# Fitting a minibinder to a GNAT acetyltransferase

The binder covers a surface of loops, strands and short stretches of helix, rich in tyrosines and isoleucines and dotted with acidic side chains. This surface belongs to the target, a GNAT-family acetyltransferase from Limosilactobacillus (possibly one domain of it). All structures and binding outcomes here are computed, not measured.

Target sequence: MLSFRRATPNDLPRIVTIYNSAVPSHDITDDEMPITVDSRQEWLNHFNDRFPIWVVISDSTIIGWCSLGQFYPHQAYQFSAEISIYLASDTQGRGYGKQILNFIDQQITDNLDIKTVIAYVYENNLPSQKLFQKCGYQQCGVLPQISIIDGELRTLKIFVKHFNL

Starting binder, 85 residues: MFFFRVRDDDDKRRLRDQVRDLLRDMERVYRETGGNNSFLRFDIQEARDMLDLVERNDPDEINKKFDYSLFLKLKILFRLFIQNL

This is the structural model for those sequences.
Amino acid sequence: MLSFRRATPNDLPRIVTIYNSAVPSHDITDDEMPITVDSRQEWLNHFNDRFPIWVVISDSTIIGWCSLGQFYPHQAYQFSAEISIYLASDTQGRGYGKQILNFIDQQITDNLDIKTVIAYVYENNLPSQKLFQKCGYQQCGVLPQISIIDGELRTLKIFVKHFNL
Amino acid sequence: MFFFRVRDDDDKRRLRDQVRDLLRDMERVYRETGGNNSFLRFDIQEARDMLDLVERNDPDEINKKFDYSLFLKLKILFRLFIQNL
Repeated sequence: MLSFRRATPNDLPRIVTIYNSAVPSHDITDDEMPITVDSRQEWLNHFNDRFPIWVVISDSTIIGWCSLGQFYPHQAYQFSAEISIYLASDTQGRGYGKQILNFIDQQITDNLDIKTVIAYVYENNLPSQKLFQKCGYQQCGVLPQISIIDGELRTLKIFVKHFNL
Repeated sequence: MFFFRVRDDDDKRRLRDQVRDLLRDMERVYRETGGNNSFLRFDIQEARDMLDLVERNDPDEINKKFDYSLFLKLKILFRLFIQNL
């Protein structure tokens, strides 16, 4: 059974480890890892009670994290959030993604002033696309070849869910 | 949420060029559409701040400070603005 709590600064090393384990690992060395703990301290400080980040716990072990980040800093987007969900690679395929999305839906319904949630999913990440669709998200767009930072052109799909009608 | 890593000056230059190109396009459209859209003016200032951040900092500092998710959202918002002209 999963439990959830707000992330603290002491969780950051585990958050980074989980993120780095989720990226493609072709020919990656330690000096080529996607992110470092030091690079994420300011990022972690941007979350708050309106736009939270949680750690996901199974059997007293942090196995994942999830967040509802501010979509854009303009006041017109004050009710819009970007969702992120990351699980350690050895915990995938156990239905945890659905449990995390259900937790987030409950938080939005009960506690958060969020009306629109946006997910960005790589086009080749079919499991995540199916998960969001099963949980009531709809694909609303595609961003072809939007990034080349890692040496590959990447296409993102955009999924949206509305809350608190 | 997508993070990225700028590993060297070549990565920095590529990121700088991407931010600069977006900013140039936004400024051009801003002028062509009357020079008075407050949402586009806000987005232009965000892009200017990002370009300044990339230009002033080495790769390690960029990795700490640059918000790639926000940059992606600027690209999306501008693409939608163009589609609705």

Each mutant is made from the working design, the best so far, and compared with it.

## The N-terminal loop and the helical face

Problem 1. Binder Phe3 rests against target Tyr19, Ile35, Arg40 and Trp43, Phe39 against target His74 and Ala76, and Glu46 grazes target Tyr72 and Pro73. With F3Y, F39D and E46R, would predicted binding get stronger?

Solution. No, it would weaken sharply. Tyr3 leaves the pocket for target Pro34, while Asp39 and Arg46 hardly reach the target. A hydroxyl may suit this largely hydrophobic pocket poorly, though no substitution is tested alone.

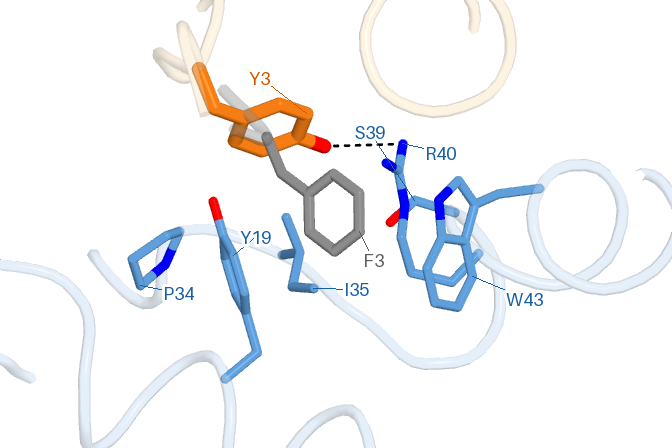
F3Y near target Tyr19, Pro34 and Trp43, with the old side chain gray, the new one orange and target residues blue. Only one of the repeated predictions is pictured each time, with dashes for its possible hydrogen bonds; the text follows the consensus of the predictions, so the two can differ.

Problem 2. Binder Phe2 contacts target Tyr120, Tyr122 and Leu156, Asp43 hydrogen-bonds to target Tyr72, and Leu72 meets target Ile146. Assess whether F2M, D43W and L72W damage modelled binding.

Solution. They do, badly, and the binder shifts. Trp72 takes over target Tyr120 and Leu156, Met2 moves to target Asp31 and Glu32, and Trp43 loses the hydrogen bond. The bulky Trp72 may be crowding out the binder's own N-terminus.

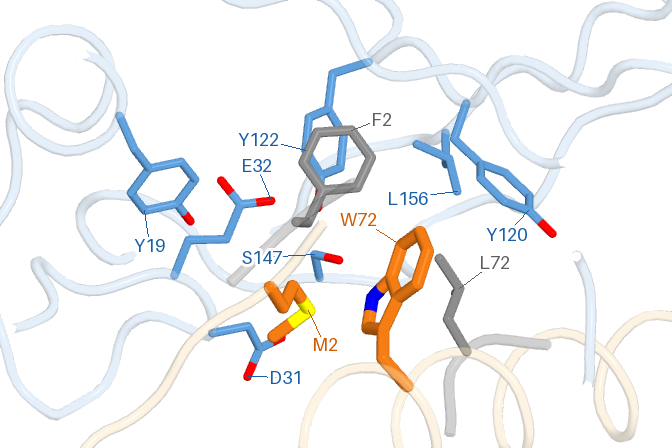
F2M and L72W with target Asp31, Glu32, Tyr120 and Leu156.

Problem 3. Binder Lys65 brushes target Glu42, Tyr68 brushes target Ile146 and Ser147, and Leu77 lies against target Tyr72 and Tyr77. Would dropping the mutant K65H, Y68N, L77F mean missing a better predicted binder?

Solution. No, drop it; predicted binding declines. His65 hydrogen-bonds to target Glu42 and Phe77 adds target Phe71, but Asn68 makes no lasting contact and binder Asp43 stops packing against target Tyr72. The contacts do not clearly explain the decline.

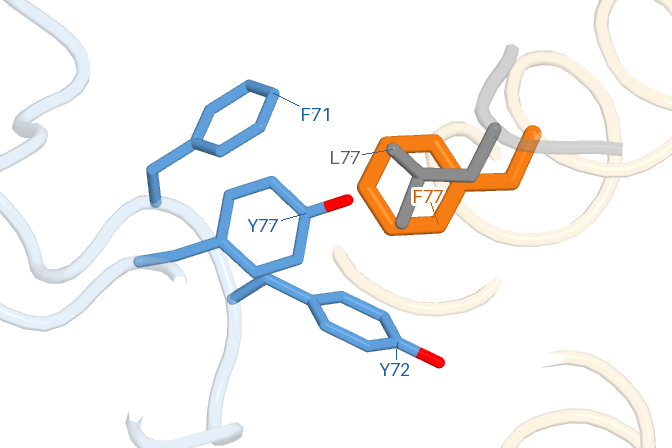
L77F with target Phe71, Tyr72 and Tyr77.

Problem 4. Binder Phe2 sits by target Tyr120, Phe3 in the target's Tyr19 pocket, and Asp43 on target Tyr72. After F2L, F3E and D43M, how well is the binder expected to bind?

Solution. Far less well, and in a shifted position. Leu2 only skims target Tyr122, Met43 loses contact, and Glu3 trades the pocket for a salt bridge with target Arg40. An ion pair probably cannot replace that hydrophobic burial.

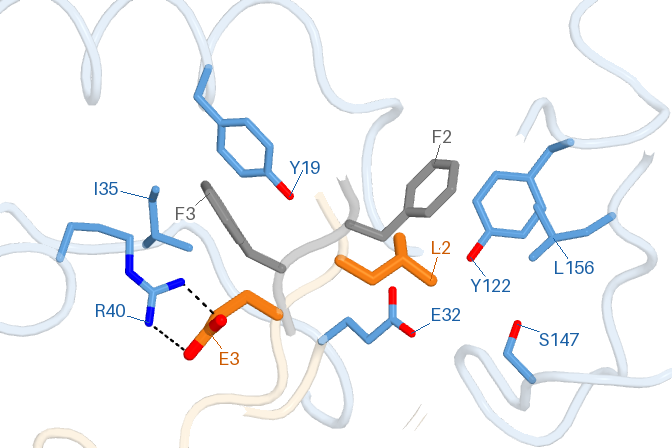
F3E and F2L with target Tyr19, Ile35, Arg40 and Tyr122.

## Around the target's Tyr72 loop

Problem 5. Binder Phe39 covers target His74 and Ala76, and Leu70 covers target Tyr72 and Pro73. Would F39W and L70M strengthen predicted binding?

Solution. No, they would weaken it greatly. Both new residues keep the old partners, yet binder Phe3 loses target Trp43 and its backbone bond to Tyr19, and binder Phe42 loses target Pro73. A change of shape here may disturb the fit farther away.

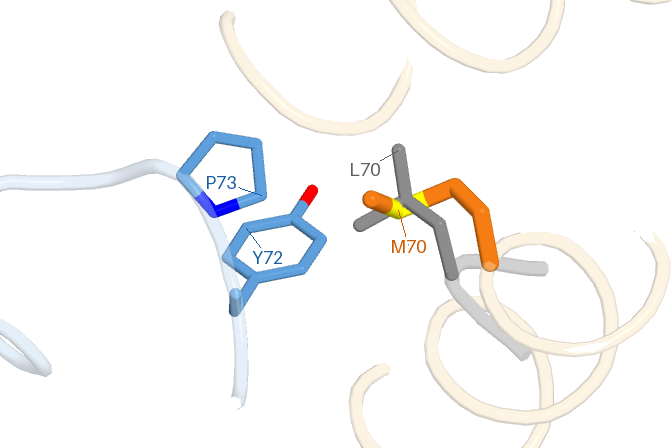
L70M with target Tyr72 and Pro73.

Problem 6. Binder Leu77 contacts target Tyr72 and Tyr77, while Arg79 lightly touches target Leu143, Pro144 and Ile146. Assess whether L77F and R79L harm computed binding.

Solution. They do, severely. The binder can no longer be placed reliably, so contacts offer no explanation. Phe77 also appears in mutant 3, hinting that a ring fits poorly among these tyrosines.

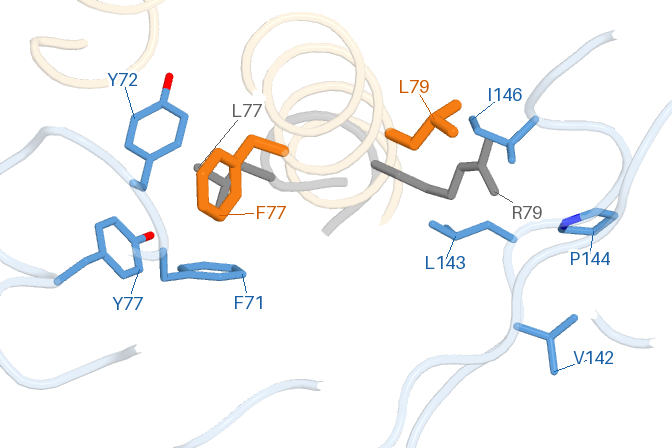
L77F and R79L with target Tyr72, Tyr77, Leu143 and Pro144.

Problem 7. Binder Phe42 spans target Tyr72, Pro73 and His74, and Arg79 grazes the target around Leu143. Would skipping F42W with R79H mean missing a better predicted binder?

Solution. No, predicted binding falls steeply. The binder moves, Trp42 loses target Pro73, and His79 has no stable partner. The larger indole may not fit the contour of this loop.

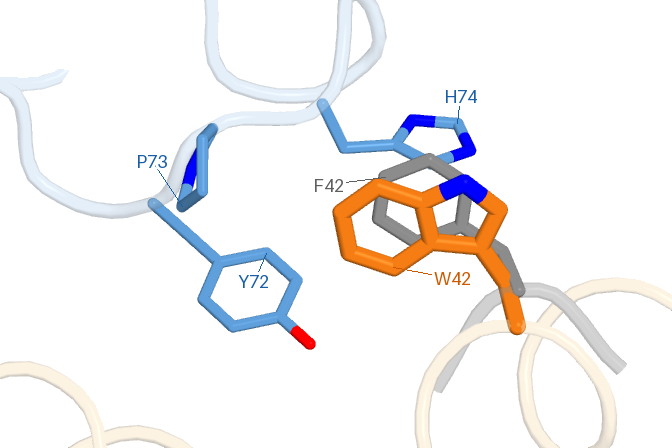
F42W with target Tyr72, Pro73 and His74.

Problem 8. Binder Phe3 fills the pocket by target Tyr19 and Trp43, and Leu70 rests on target Tyr72 and Pro73. After F3M and L70D, how does modelled binding compare?

Solution. It is much worse, and no trustworthy arrangement of the complex emerges. Methionine stays hydrophobic, whereas aspartate brings charge to a ring-lined patch. That makes L70D the likelier cause, though the pair cannot prove it.

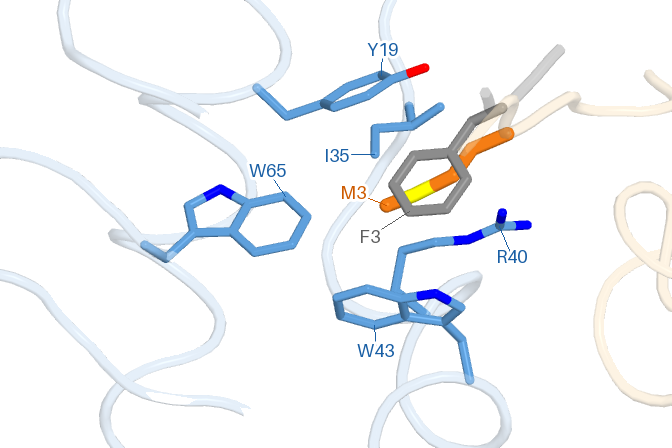
F3M with target Tyr19, Ile35, Arg40 and Trp43.

## The target's Asp27 loop and the binder's helices

Problem 9. Binder Phe4 has no lasting contact, Arg5 bonds to the backbone of target Met33 and touches Pro34, and Glu46 grazes target Tyr72 and Pro73. With F4I, R5Q and E46L, would predicted binding get stronger?

Solution. Yes, and this mutant becomes the working design. Ile4 reaches target Asp27, Ile28 and Ile149. Gln5 pairs backbones with target His26 and lies against Met33 and Ile35, while Leu46 settles on target Tyr72. A better-seated N-terminal loop and added hydrophobic contact may both contribute.

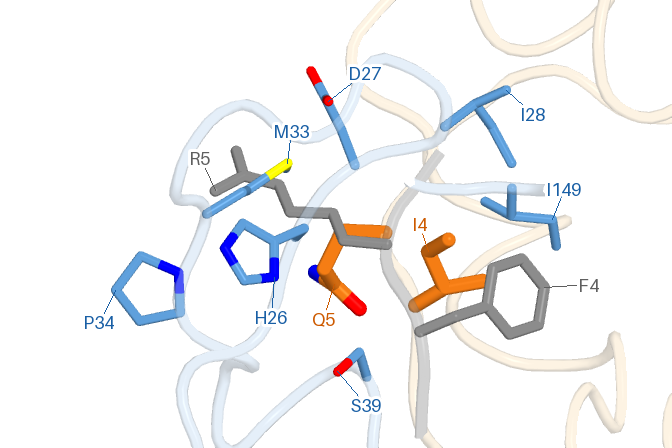
R5Q and F4I with target His26, Asp27, Ile28, Met33 and Ile149.

Problem 10. Binder Asp43 hydrogen-bonds to target Tyr72, and Ile76 nestles against target Tyr120, Leu143 and Ile146. Assess whether D43E and I76T damage predicted binding.

Solution. They do; it suffers. Glu43 loses the bond, perhaps through its extra length. Thr76 hydrogen-bonds to target Tyr120 and touches Ile158, but gives up Leu143 and Ile146, plausibly a poor trade in a greasy site.

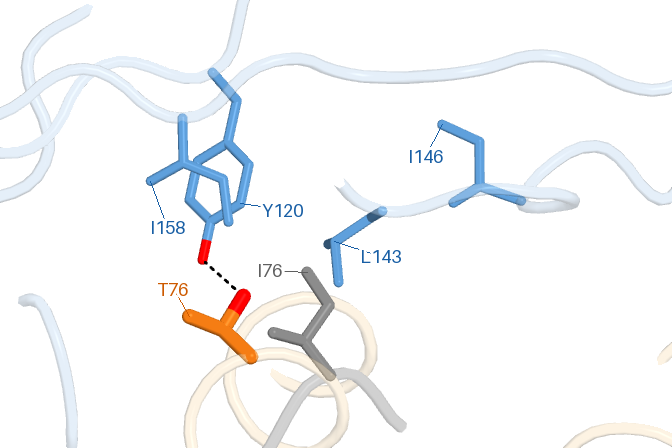
I76T with target Tyr120, Leu143, Ile146 and Ile158.

Problem 11. Binder Arg7 forms salt bridges with target Asp27 and Asp31, while Asp11 touches target Ile28 and sits near the like-charged Asp27. Would leaving out R7N with D11E mean missing a better predicted binder?

Solution. No, it is expected to bind about the same, so the working design stands. Asn7 hydrogen-bonds to target Asp27, and Glu11 to target Thr29. These bonds may offset the lost salt bridges, but the like charges remain close.

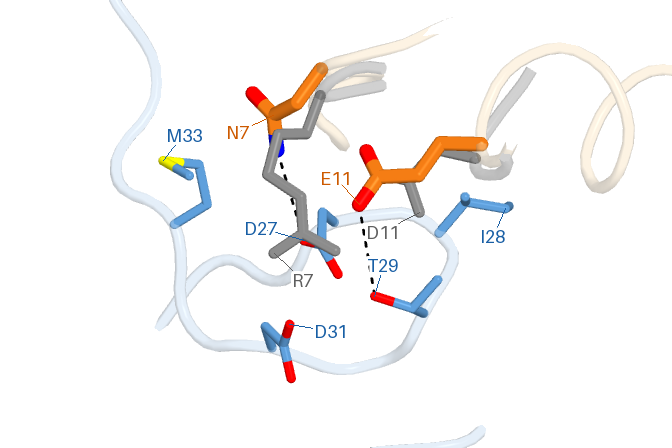
D11E and R7N with target Asp27, Thr29 and Asp31.

Problem 12. Binder Asp11 still lies by target Asp27 and Ile28, and Leu74 only brushes target Tyr72. After D11A and L74M, how well is the binder predicted to bind?

Solution. Better, so both substitutions are carried forward. Ala11 makes no steady contact here but removes a likely repulsion. Met74 rests on target Tyr72, and binder Phe39 gains target Tyr72 and Tyr77. Charge relief, closer packing or both could be responsible.

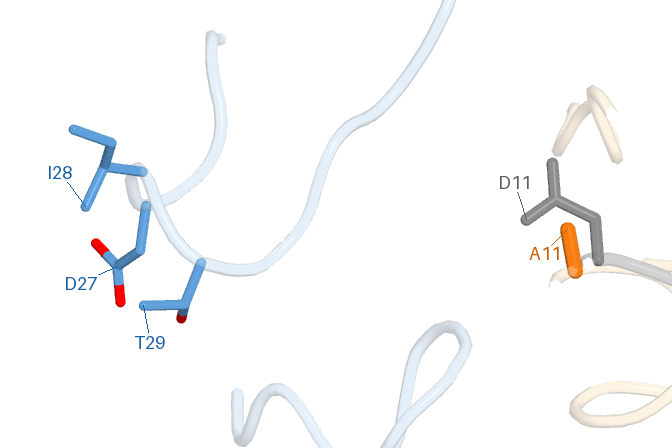
D11A with target Asp27, Ile28 and Thr29.

## The Tyr19 pocket and the rim of the interface

Problem 13. Binder Phe3 contacts target Tyr19, Ile35, Arg40 and Trp43, while Ser69 has no regular partner. Would F3M and S69N strengthen computed binding?

Solution. Yes, and the working design takes both. Met3 keeps the pocket contacts, which casts further suspicion on L70D in mutant 8. Asn69 hydrogen-bonds to target Glu82, its longer side chain presumably reaching where serine cannot.

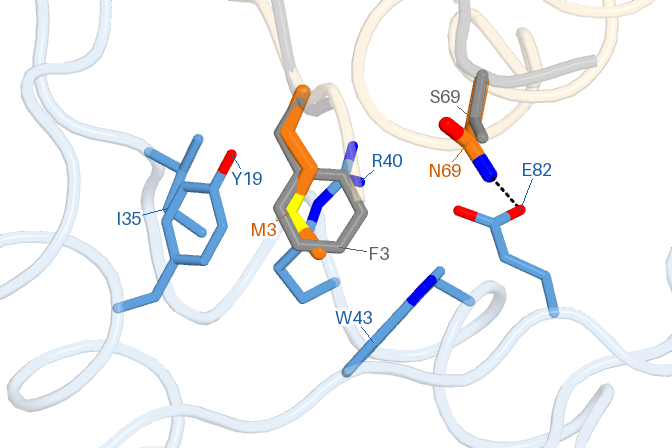
F3M and S69N with target Tyr19, Trp43 and Glu82.

Problem 14. Binder Met3 now occupies that pocket, and Phe39 touches target Tyr72, His74 and Tyr77. Assess whether M3F and F39M hurt predicted binding.

Solution. They don't; it is stable, and the working design is unchanged. Phe3 makes the same contacts as Met3, and Met39 retains target His74 and Tyr77. The pocket seems to accept either residue, pointing tentatively to Asn69 for the previous gain.

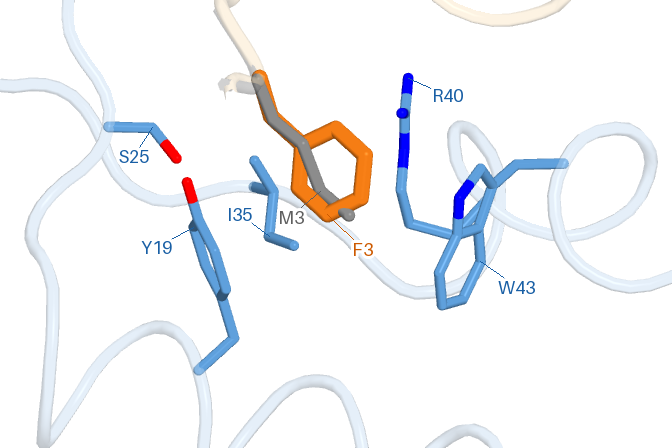
M3F with target Tyr19, Ile35, Arg40 and Trp43.

Problem 15. Binder Phe2 contacts target Tyr120, Tyr122, Ile148 and Leu156, and Asn63 bonds through its backbone to target Arg40. Would discarding F2V with N63S mean missing a better predicted binder?

Solution. No, predicted binding is about equal, and neither is kept. Ser63 preserves the bond, which needs no particular side chain. Val2 merely grazes target Tyr19 and Tyr122, and the contacts do not explain why losing the ring costs so little.

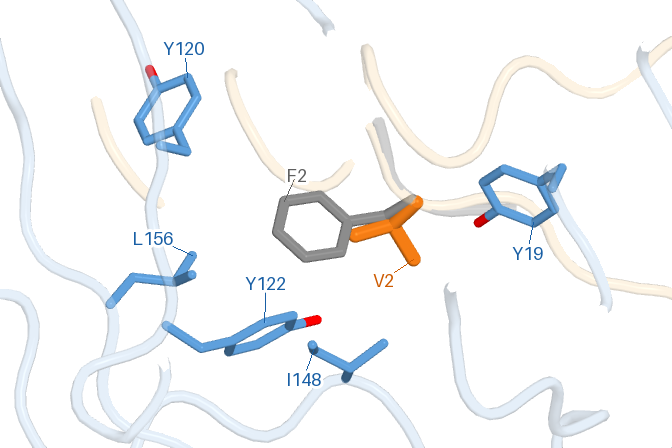
F2V with target Tyr19, Tyr120, Tyr122 and Leu156.

Problem 16. In the working design, binder Ala11 now touches target Ile28, and Leu72 touches target Ile148. After A11I and L72I, how does modelled binding compare?

Solution. It is about as good as before, and neither is adopted. Ile11 leans on target Asp27, and Ile72 keeps target Ile148. Both sites appear to tolerate a modest aliphatic side chain.

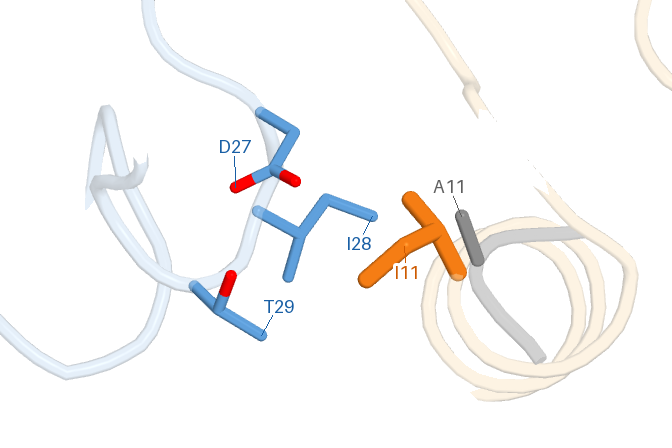
A11I with target Asp27, Ile28 and Thr29.

Problem 17. Binder Ser38 lacks a steady partner, and Phe39 meets target Tyr72, His74 and Tyr77. With S38E and F39M, would predicted binding get stronger?

Solution. No, it would stay about the same, as does the working design. Glu38 hydrogen-bonds to target His74, while Met39 again holds His74 and Tyr77. The new bond may add little if water competes for it.

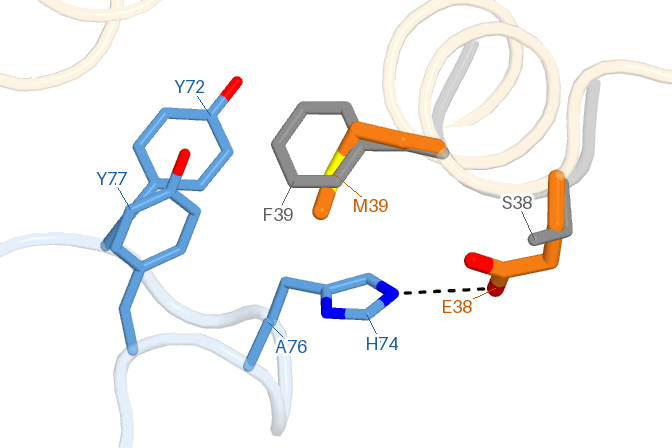
F39M and S38E with target Tyr72, His74 and Tyr77.

Problem 18. Binder Val6 makes no regular contact, Leu72 touches target Ile148, and Arg79 lies on target Leu143 and Pro144, bonding to the latter's backbone. Assess whether V6L, L72M and R79L damage predicted binding.

Solution. They don't; it holds level, and none is kept. Leu6 skims target Asp31 and Met33, Met72 skims target Ile146, and Leu79 retains only target Leu143. The binder's N-terminal loop loses backbone bonds to target Tyr19 but gains one to Met33, perhaps in compensation. Tolerance of Leu79 here makes L77F the stronger suspect in mutant 6.

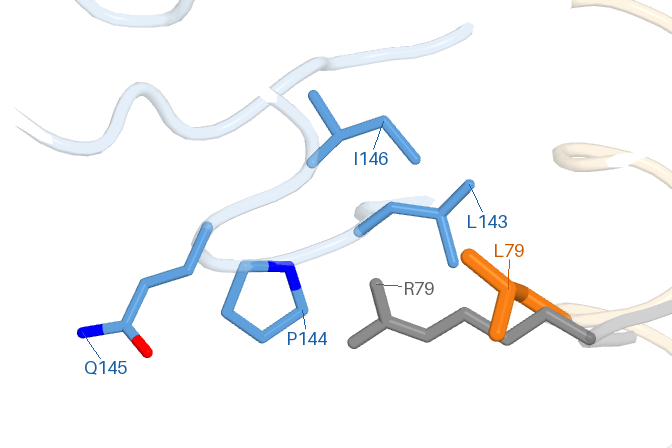
R79L with target Leu143, Pro144 and Ile146.

## What this target wants

The best design is mutant 13, which carries F3M, F4I, R5Q, D11A, E46L, S69N and L74M and is predicted to bind far better than the start.

Final sequence: MFMIQVRDDDAKRRLRDQVRDLLRDMERVYRETGGNNSFLRFDIQLARDMLDLVERNDPDEINKKFDYNLFLKMKILFRLFIQNL

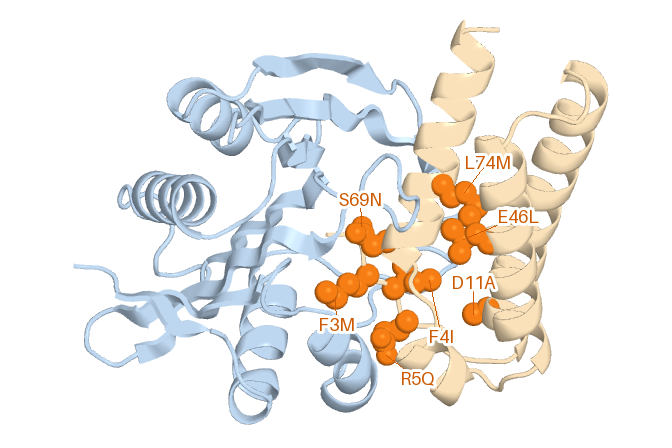
The final complex, with the target pale blue, the binder pale orange and side chains that differ from the start as orange spheres.

The predictions favor an N-terminal loop held by backbone hydrogen bonds to target Tyr19, His26 and Tyr86, with Met or Phe at binder position 3 filling the pocket by Trp43. Ile4 and Gln5 accompany a gain, as does an uncharged residue at position 11, opposite target Asp27.

Around target Tyr72, they favor hydrophobic binder residues of moderate size: Phe or Met at 39, Phe42, Leu46, Leu70, Met74 and Leu77, with Asp43 supplying a hydrogen bond. Binder Ile76 suits the patch at target Leu143, while Asn69 and Lys73 offer polar partners to target Glu82. Binder positions 2, 63 and 79 look more forgiving.

Because substitutions come in groups, individual credit remains uncertain. The predictions nevertheless argue against Tyr or Glu at binder position 3, Asp at 39 or 70, Thr at 76, replacing Asp43, and extra bulk such as Trp at 39, 42 or 72 or Phe at 77.